# A helical binder on the Kosakonia DUF977 protein

The binder covers a largely helical surface of a DUF977 family protein from Kosakonia, where leucine, isoleucine, valine and alanine side chains lie between polar and aromatic edges. It is a 67-residue minibinder with two helices joined by a loop. All structures and outcomes described here are computational predictions about the interface, not measurements.

Target sequence: MPRPNTPEERAACINVIIEETRYRGRLTTADVVKMFKLHRSTAEKYIREAVRKGGLIRHGRCGIFRDVRATIDFDYQRFTSKAPDIATNPGVFKIMTNQQLIAAAEHAARYVPLATAQLITALAQAVQQVERLKGGKRE

Starting binder: SEKEELRKEFLEELEEVEKLAEKILKELEKESENKEQAKELKNIIKAFMRNIRSEKAWIESYMRRHQ

The two are predicted to dock like this:
Amino acid sequence: MPRPNTPEERAACINVIIEETRYRGRLTTADVVKMFKLHRSTAEKYIREAVRKGGLIRHGRCGIFRDVRATIDFDYQRFTSKAPDIATNPGVFKIMTNQQLIAAAEHAARYVPLATAQLITALAQAVQQVERLKGGKRE
Amino acid sequence: SEKEELRKEFLEELEEVEKLAEKILKELEKESENKEQAKELKNIIKAFMRNIRSEKAWIESYMRRHQ
């Protein structure tokens, strides 16, 4: 086993952790273990110091992040790519995007009363606005 | 900040979409003539509601943690 890091070596590792997190936007404990060949508990100690010293953001079990925007971008991408499985609904509506679900609703609405069909049209318009706001949110 | 305002707008729009979907579900519960079409459409709208509620829950949780 390699010897423990000196205080100078520890500080250098922590500085690299800070800079790499700022550059990538996100870093995990596993990343730090791999980068420096550290025991996991040592890597966790370095990460705690890097967060405090570098003003980074700890976000649940998802790692450390450059800033609040990076956590939002990560959560949003992960959330939208893992849309909930709706297998409890019969038929073909397992994992569908909001746009696909609305298109299916418009198709199914051909035999419902006009007032209900108009609500589905209004919903389709509102979904378009939601999708536009998702795009602007990443900036 | 501008990003906080965008998140508020997104949450407000998700709430409006949710209200519309709930109204549609209530109207479909009244349907007695076309029960099979109503059932299919209810299932579609319920799936949509689950997606919207999941998105809403993520944004609301985020805003609480980062105020």

Each round alters the working design, the best so far, and is judged against it. Residues belong to the binder unless marked as the target's.

## The central patch and its flanks

Round 1 makes the replacements E9K/V17R/F48W. E9 touches target L133, V17 meets target L123 and A126, and F48 sits among target N98, L101, I102, L123 and V127. The variant underperforms in silico and cannot be placed reliably on the target. A bulkier ring or a charge in the nonpolar patch could be responsible, but the replacements are not separated.

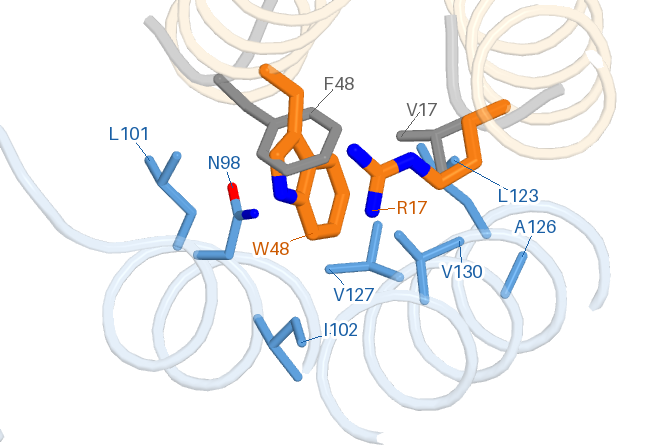
F48W and V17R near target L101, L123 and A126, with old side chains gray, new ones orange and target residues blue. Each close-up shows one of several predicted models, with close polar atoms joined by dashes; the text counts only contacts that most of the models share.

Round 2 tests F48Y alone, at that same central site on helix 2. The predicted effect is negative, with no dependable binding geometry. Tyrosine adds only a hydroxyl, which suggests that this mostly nonpolar site cannot compensate for burying a polar group.

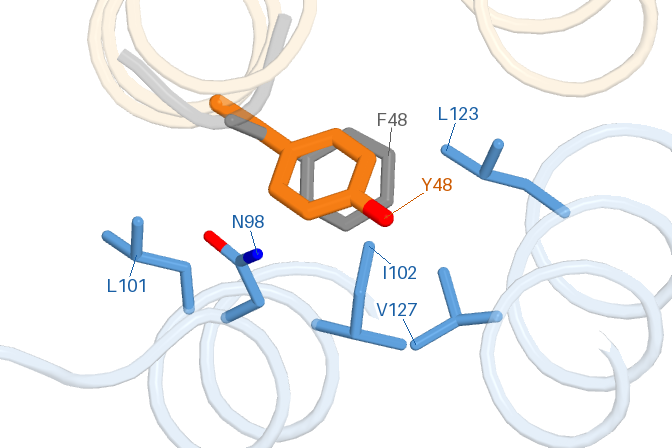
F48Y among target N98, L101, I102, L123 and V127.

In round 3, V17S/E55Y changes the valine beside target L123 and A126 and the glutamate that forms a salt bridge with target K134. The pair is expected to reduce affinity. Its placement is uncertain, though loss of the charge pair is a plausible contributor.

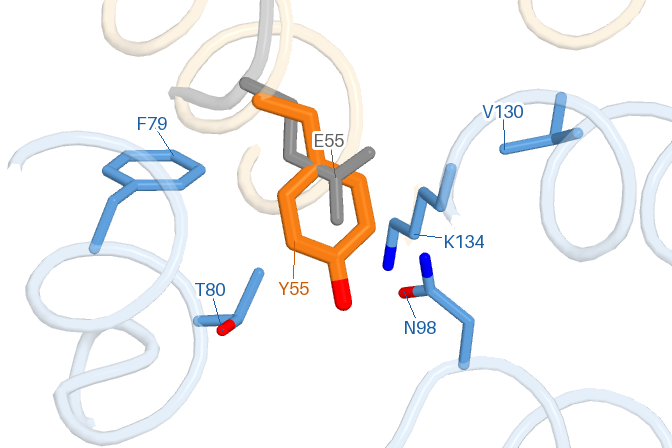
E55Y, overlaid on the earlier pose, near target N98 and K134.

Round 4 introduces F10E in helix 1, where the ring lies against target V130, L133 and K134. This variant outperforms in silico and becomes the working design. The binder shifts, E10 retains only target L133, and N43 and I44 leave target F93. Glutamate may suit this charged edge better than a large ring, although the contacts alone do not explain the gain.

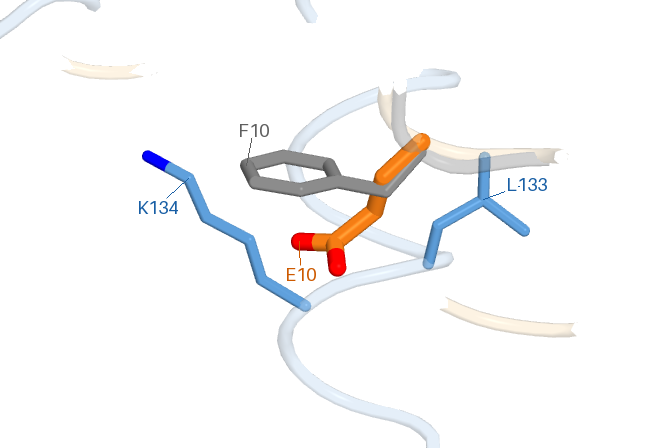
F10E beside target L133 and K134, with the old binder overlaid on the new pose.

## The loop and the helix faces

Round 5 tries R50A at a helix 2 position with no persistent target contact. The replacement is predicted to be harmless but brings no gain and is not kept. Alanine also finds no partner, consistent with a minor role, while the binder shifts and E10 loses target L133.

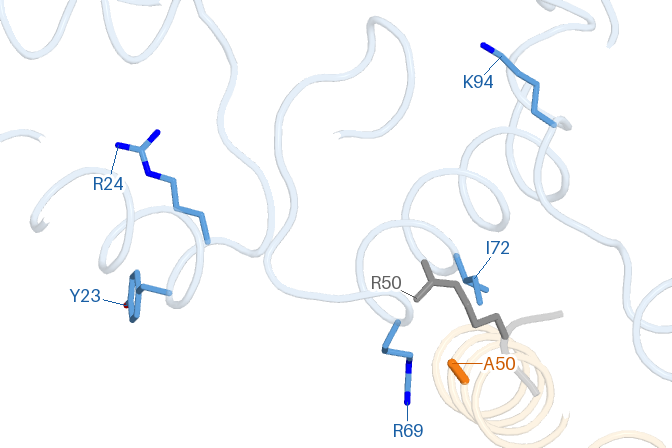
R50A with target Y23, R24, R69, I72 and K94.

Round 6 combines I24L/S61K/R65L. I24 nestles against target L119, I120 and L123, whereas S61 and R65 have no regular partners. The variant is predicted to bind more weakly, and its position is unresolved. The site may prefer isoleucine's branching, but the other replacements could also matter.

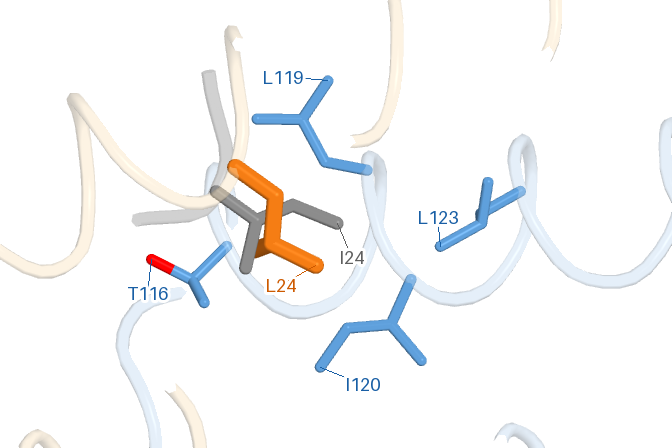
I24L against target T116, L119, I120 and L123.

Round 7 applies A38Y/N43D to the loop and helix 2, at residues that currently make no lasting contact. The pair is expected to enhance affinity and is carried forward. Y38 reaches target V112, while D43 remains free. In the shifted pose, E31 touches target P113 and hydrogen-bonds to target T116, and L41 gains target A109. The tyrosine plausibly extends the interface, though its share is not isolated.

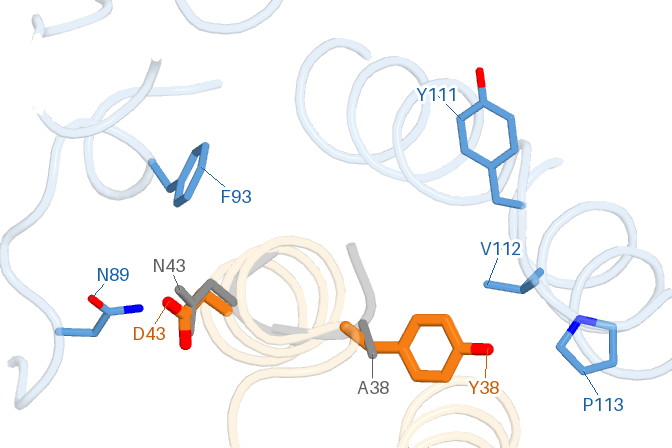
A38Y and N43D near target V112 and F93, with the old binder overlaid on the new pose.

Round 8 makes E10S/L20N/I44M. E10 only grazes the target, but L20 rests on target A122 and L123, and I44 on target L101, A104 and A105. The combination is predicted to be very harmful, and no trustworthy pose emerges. A polar amide and a reshaped side chain may together disrupt the hydrophobic face.

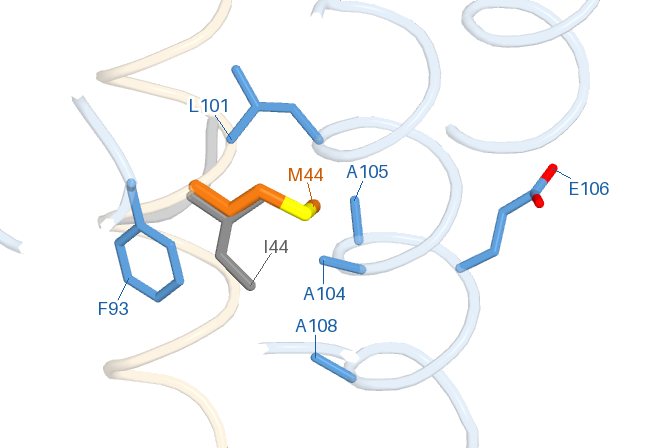
I44M, overlaid on the earlier pose, near target L101, A104 and A105.

Round 9 places Q37F in the loop, where the glutamine now lacks a steady partner. It underperforms in silico. The ring finds no partner either, and the binder moves, separating L28 from target T116. The added hydrophobic surface apparently offers nothing in return.

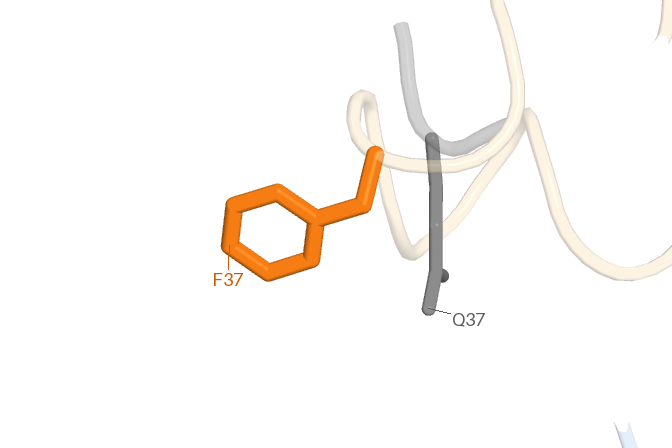
Q37F, with the old binder overlaid on the new pose and no target residue near enough to draw.

In round 10, K23Q/K39R/E55R alters a lysine touching target L119, an unengaged lysine, and the glutamate bonded to target N98 and K134. Predicted affinity is essentially unchanged, so the working design stays. Q23 keeps its contact, R39 remains free, and R55 lies against target K134 without a salt bridge. New contacts from L6 to target L133 and from A47 to target L101 may offset the lost bonds.

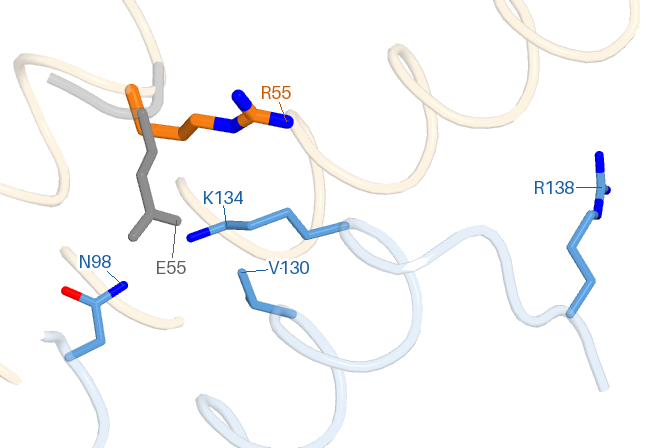
E55R near target N98, V130, K134 and R138.

Round 11 tests L14K/D43G/R50E; of the old residues, only L14 engages the target, at V130. The predicted effect is neutral, and the set is not adopted. K14 still touches that valine, probably through its aliphatic stem, but brings its charge near target K134. G43 brushes target F93, E50 stays free, and E13 loses target Q129.

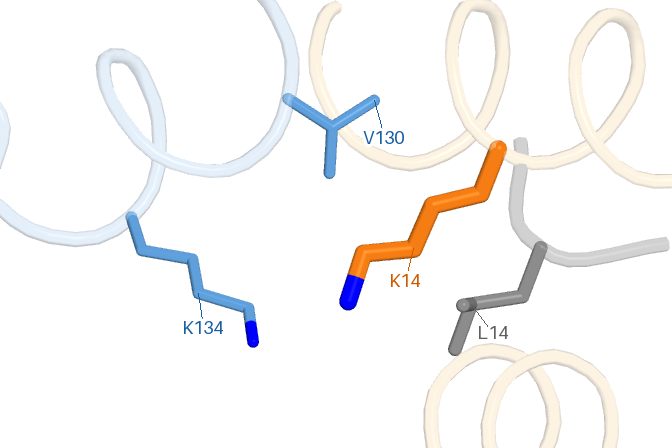
L14K beside target V130 and K134.

Round 12 introduces I24N/E31Y along helix 1. I24 covers target L119, I120 and L123, while E31 engages target P113 and T116. The variant is predicted to bind far more weakly and has no reliable placement. Burying an amide and removing the glutamate's hydrogen bond are both likely costs.

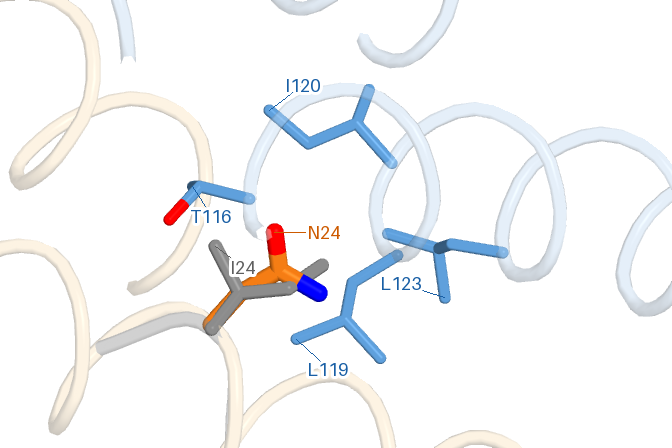
I24N, overlaid on the earlier pose, near target L119, I120 and L123.

Round 13 shortens two side chains with Y38S/A47G. Y38 contacts target V112, and A47 lightly meets target L101. This is expected to reduce affinity. S38 loses its partner, while G47 stays in marginal contact. The binder shifts, bringing R7 and E10 to target R138 but costing E9, E13 and V17 contacts. The result fits a useful role for the tyrosine, although glycine may also destabilize helix 2.

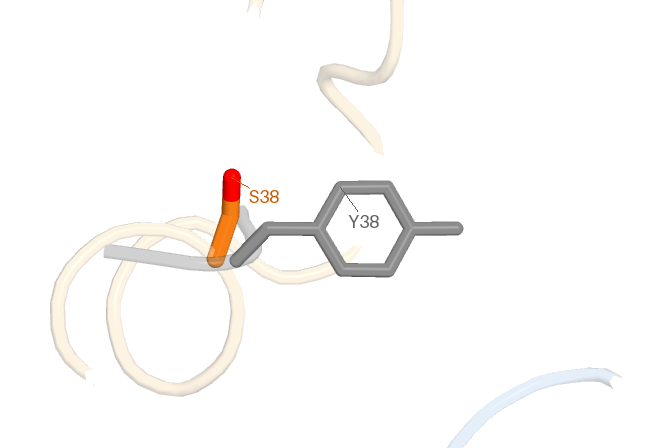
Y38S, with the old binder overlaid on the new pose and no target residue within drawing range.

## The rims of the interface

Round 14 makes V17S/N51R/E55D. V17 touches target L123, A126 and V127; N51 hydrogen-bonds to target N98 and the backbone of target M96; E55 bonds to target N98 and K134. The variant outperforms in silico and becomes the working design.

R51 keeps both hydrogen bonds, adds one to the backbone of target F93, and leans on target L101. D55 retains only the salt bridge, and S17 skims the surface. As the pose shifts, I44 loses target L101 and F48 loses target N98. Arginine's reach is a plausible source of the gain, but no replacement is isolated, and V17S also appears in the unsuccessful round 3.

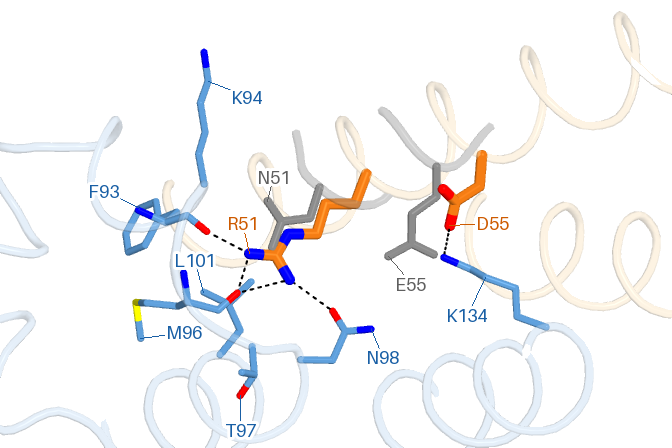
N51R and E55D near target F93, M96, N98 and K134.

Round 15 tests A47E, where the alanine now touches target F93. The replacement is predicted to be helpful and is kept. E47 spans target F93, K94 and L101, and I44 regains that leucine as R51 releases it. The longer side chain probably covers this rim better; the nearby lysine may favor its charge, though no salt bridge is seen.

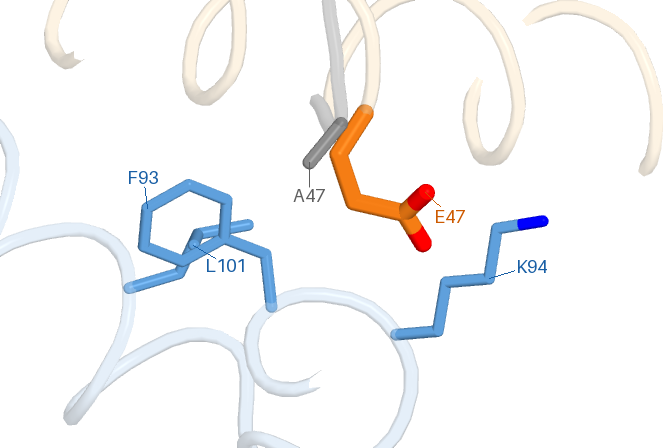
A47E against target F93, K94 and L101.

Round 16 applies L28F to the leucine resting on target T116. The predicted effect is negative. F28 keeps that contact, but E31 loses target P113 and T116, and E40 loses target A108. The ring may crowd its neighbors, at a cost not repaid by Q37 reaching target Y111 and F48 regaining target N98.

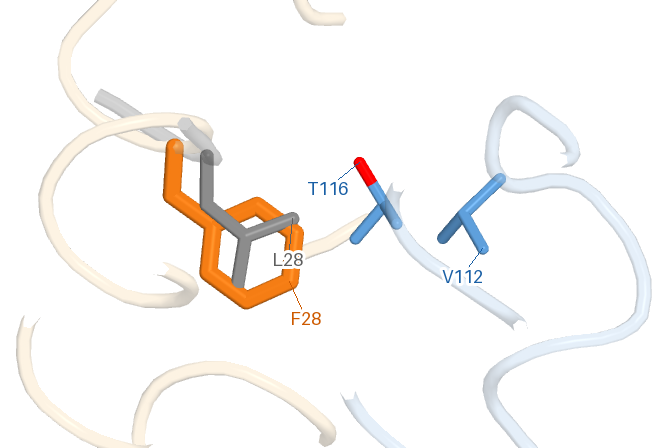
L28F near target V112 and T116, with the old binder overlaid on the new pose.

Round 17 returns to Q37F, with the glutamine again unengaged. It is predicted to be harmful. This time the ring meets target A108, Y111 and V112, but L28 loses target T116 and E31 loses both its partners. Both tests of Q37F thus cost contact with that threonine, which may matter more than anything the ring adds.

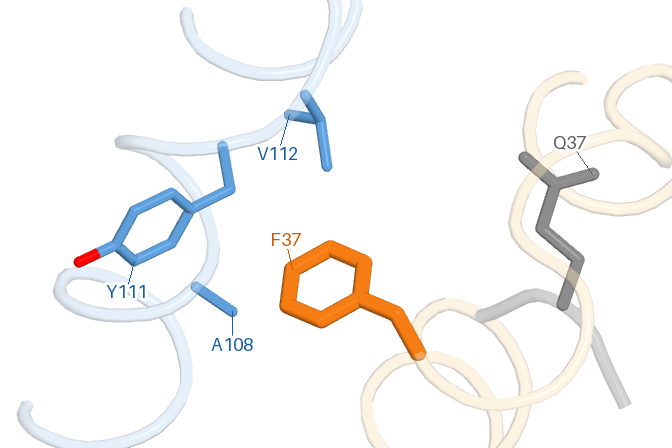
Q37F near target A108, Y111 and V112, with the old binder overlaid on the new pose.

## The whole interface

The best design comes from round 15 and carries F10E/V17S/A38Y/N43D/A47E/N51R/E55D. It far outperforms the starting binder in silico, and its interface is predicted with confidence.

Final binder: SEKEELRKEELEELEESEKLAEKILKELEKESENKEQYKELKDIIKEFMRRIRSDKAWIESYMRRHQ

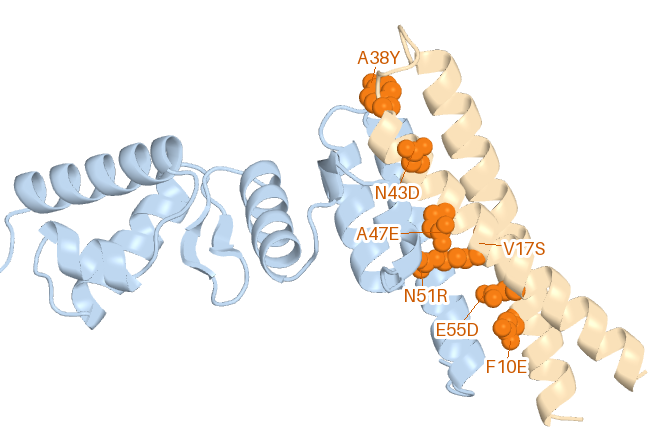
The final complex, with the target pale blue, the binder pale orange and the changed side chains as orange spheres.

The predictions favor a hydrophobic center. F48 sits among target L101, I102, L123 and V127, flanked by aliphatic L20 and I24 on helix 1 and L41 and I44 on helix 2. Phenylalanine is preferred to tyrosine at position 48, while the evidence for positions 20, 24 and 44 comes only from combined replacements, and L41 is untested.

At the rims, they favor glutamate at positions 10 and 47, each supported by a single replacement. With less certain individual credit, they also favor tyrosine at 38 against target V112, arginine at 51 bonding to the target backbone, and an acidic residue at 55 beside target K134, although one combination tolerates losing that salt bridge.

The predictions argue against polar groups at positions 20, 24 and 48, and against phenylalanine at 28 or 37, which disturbs the contacts around target T116.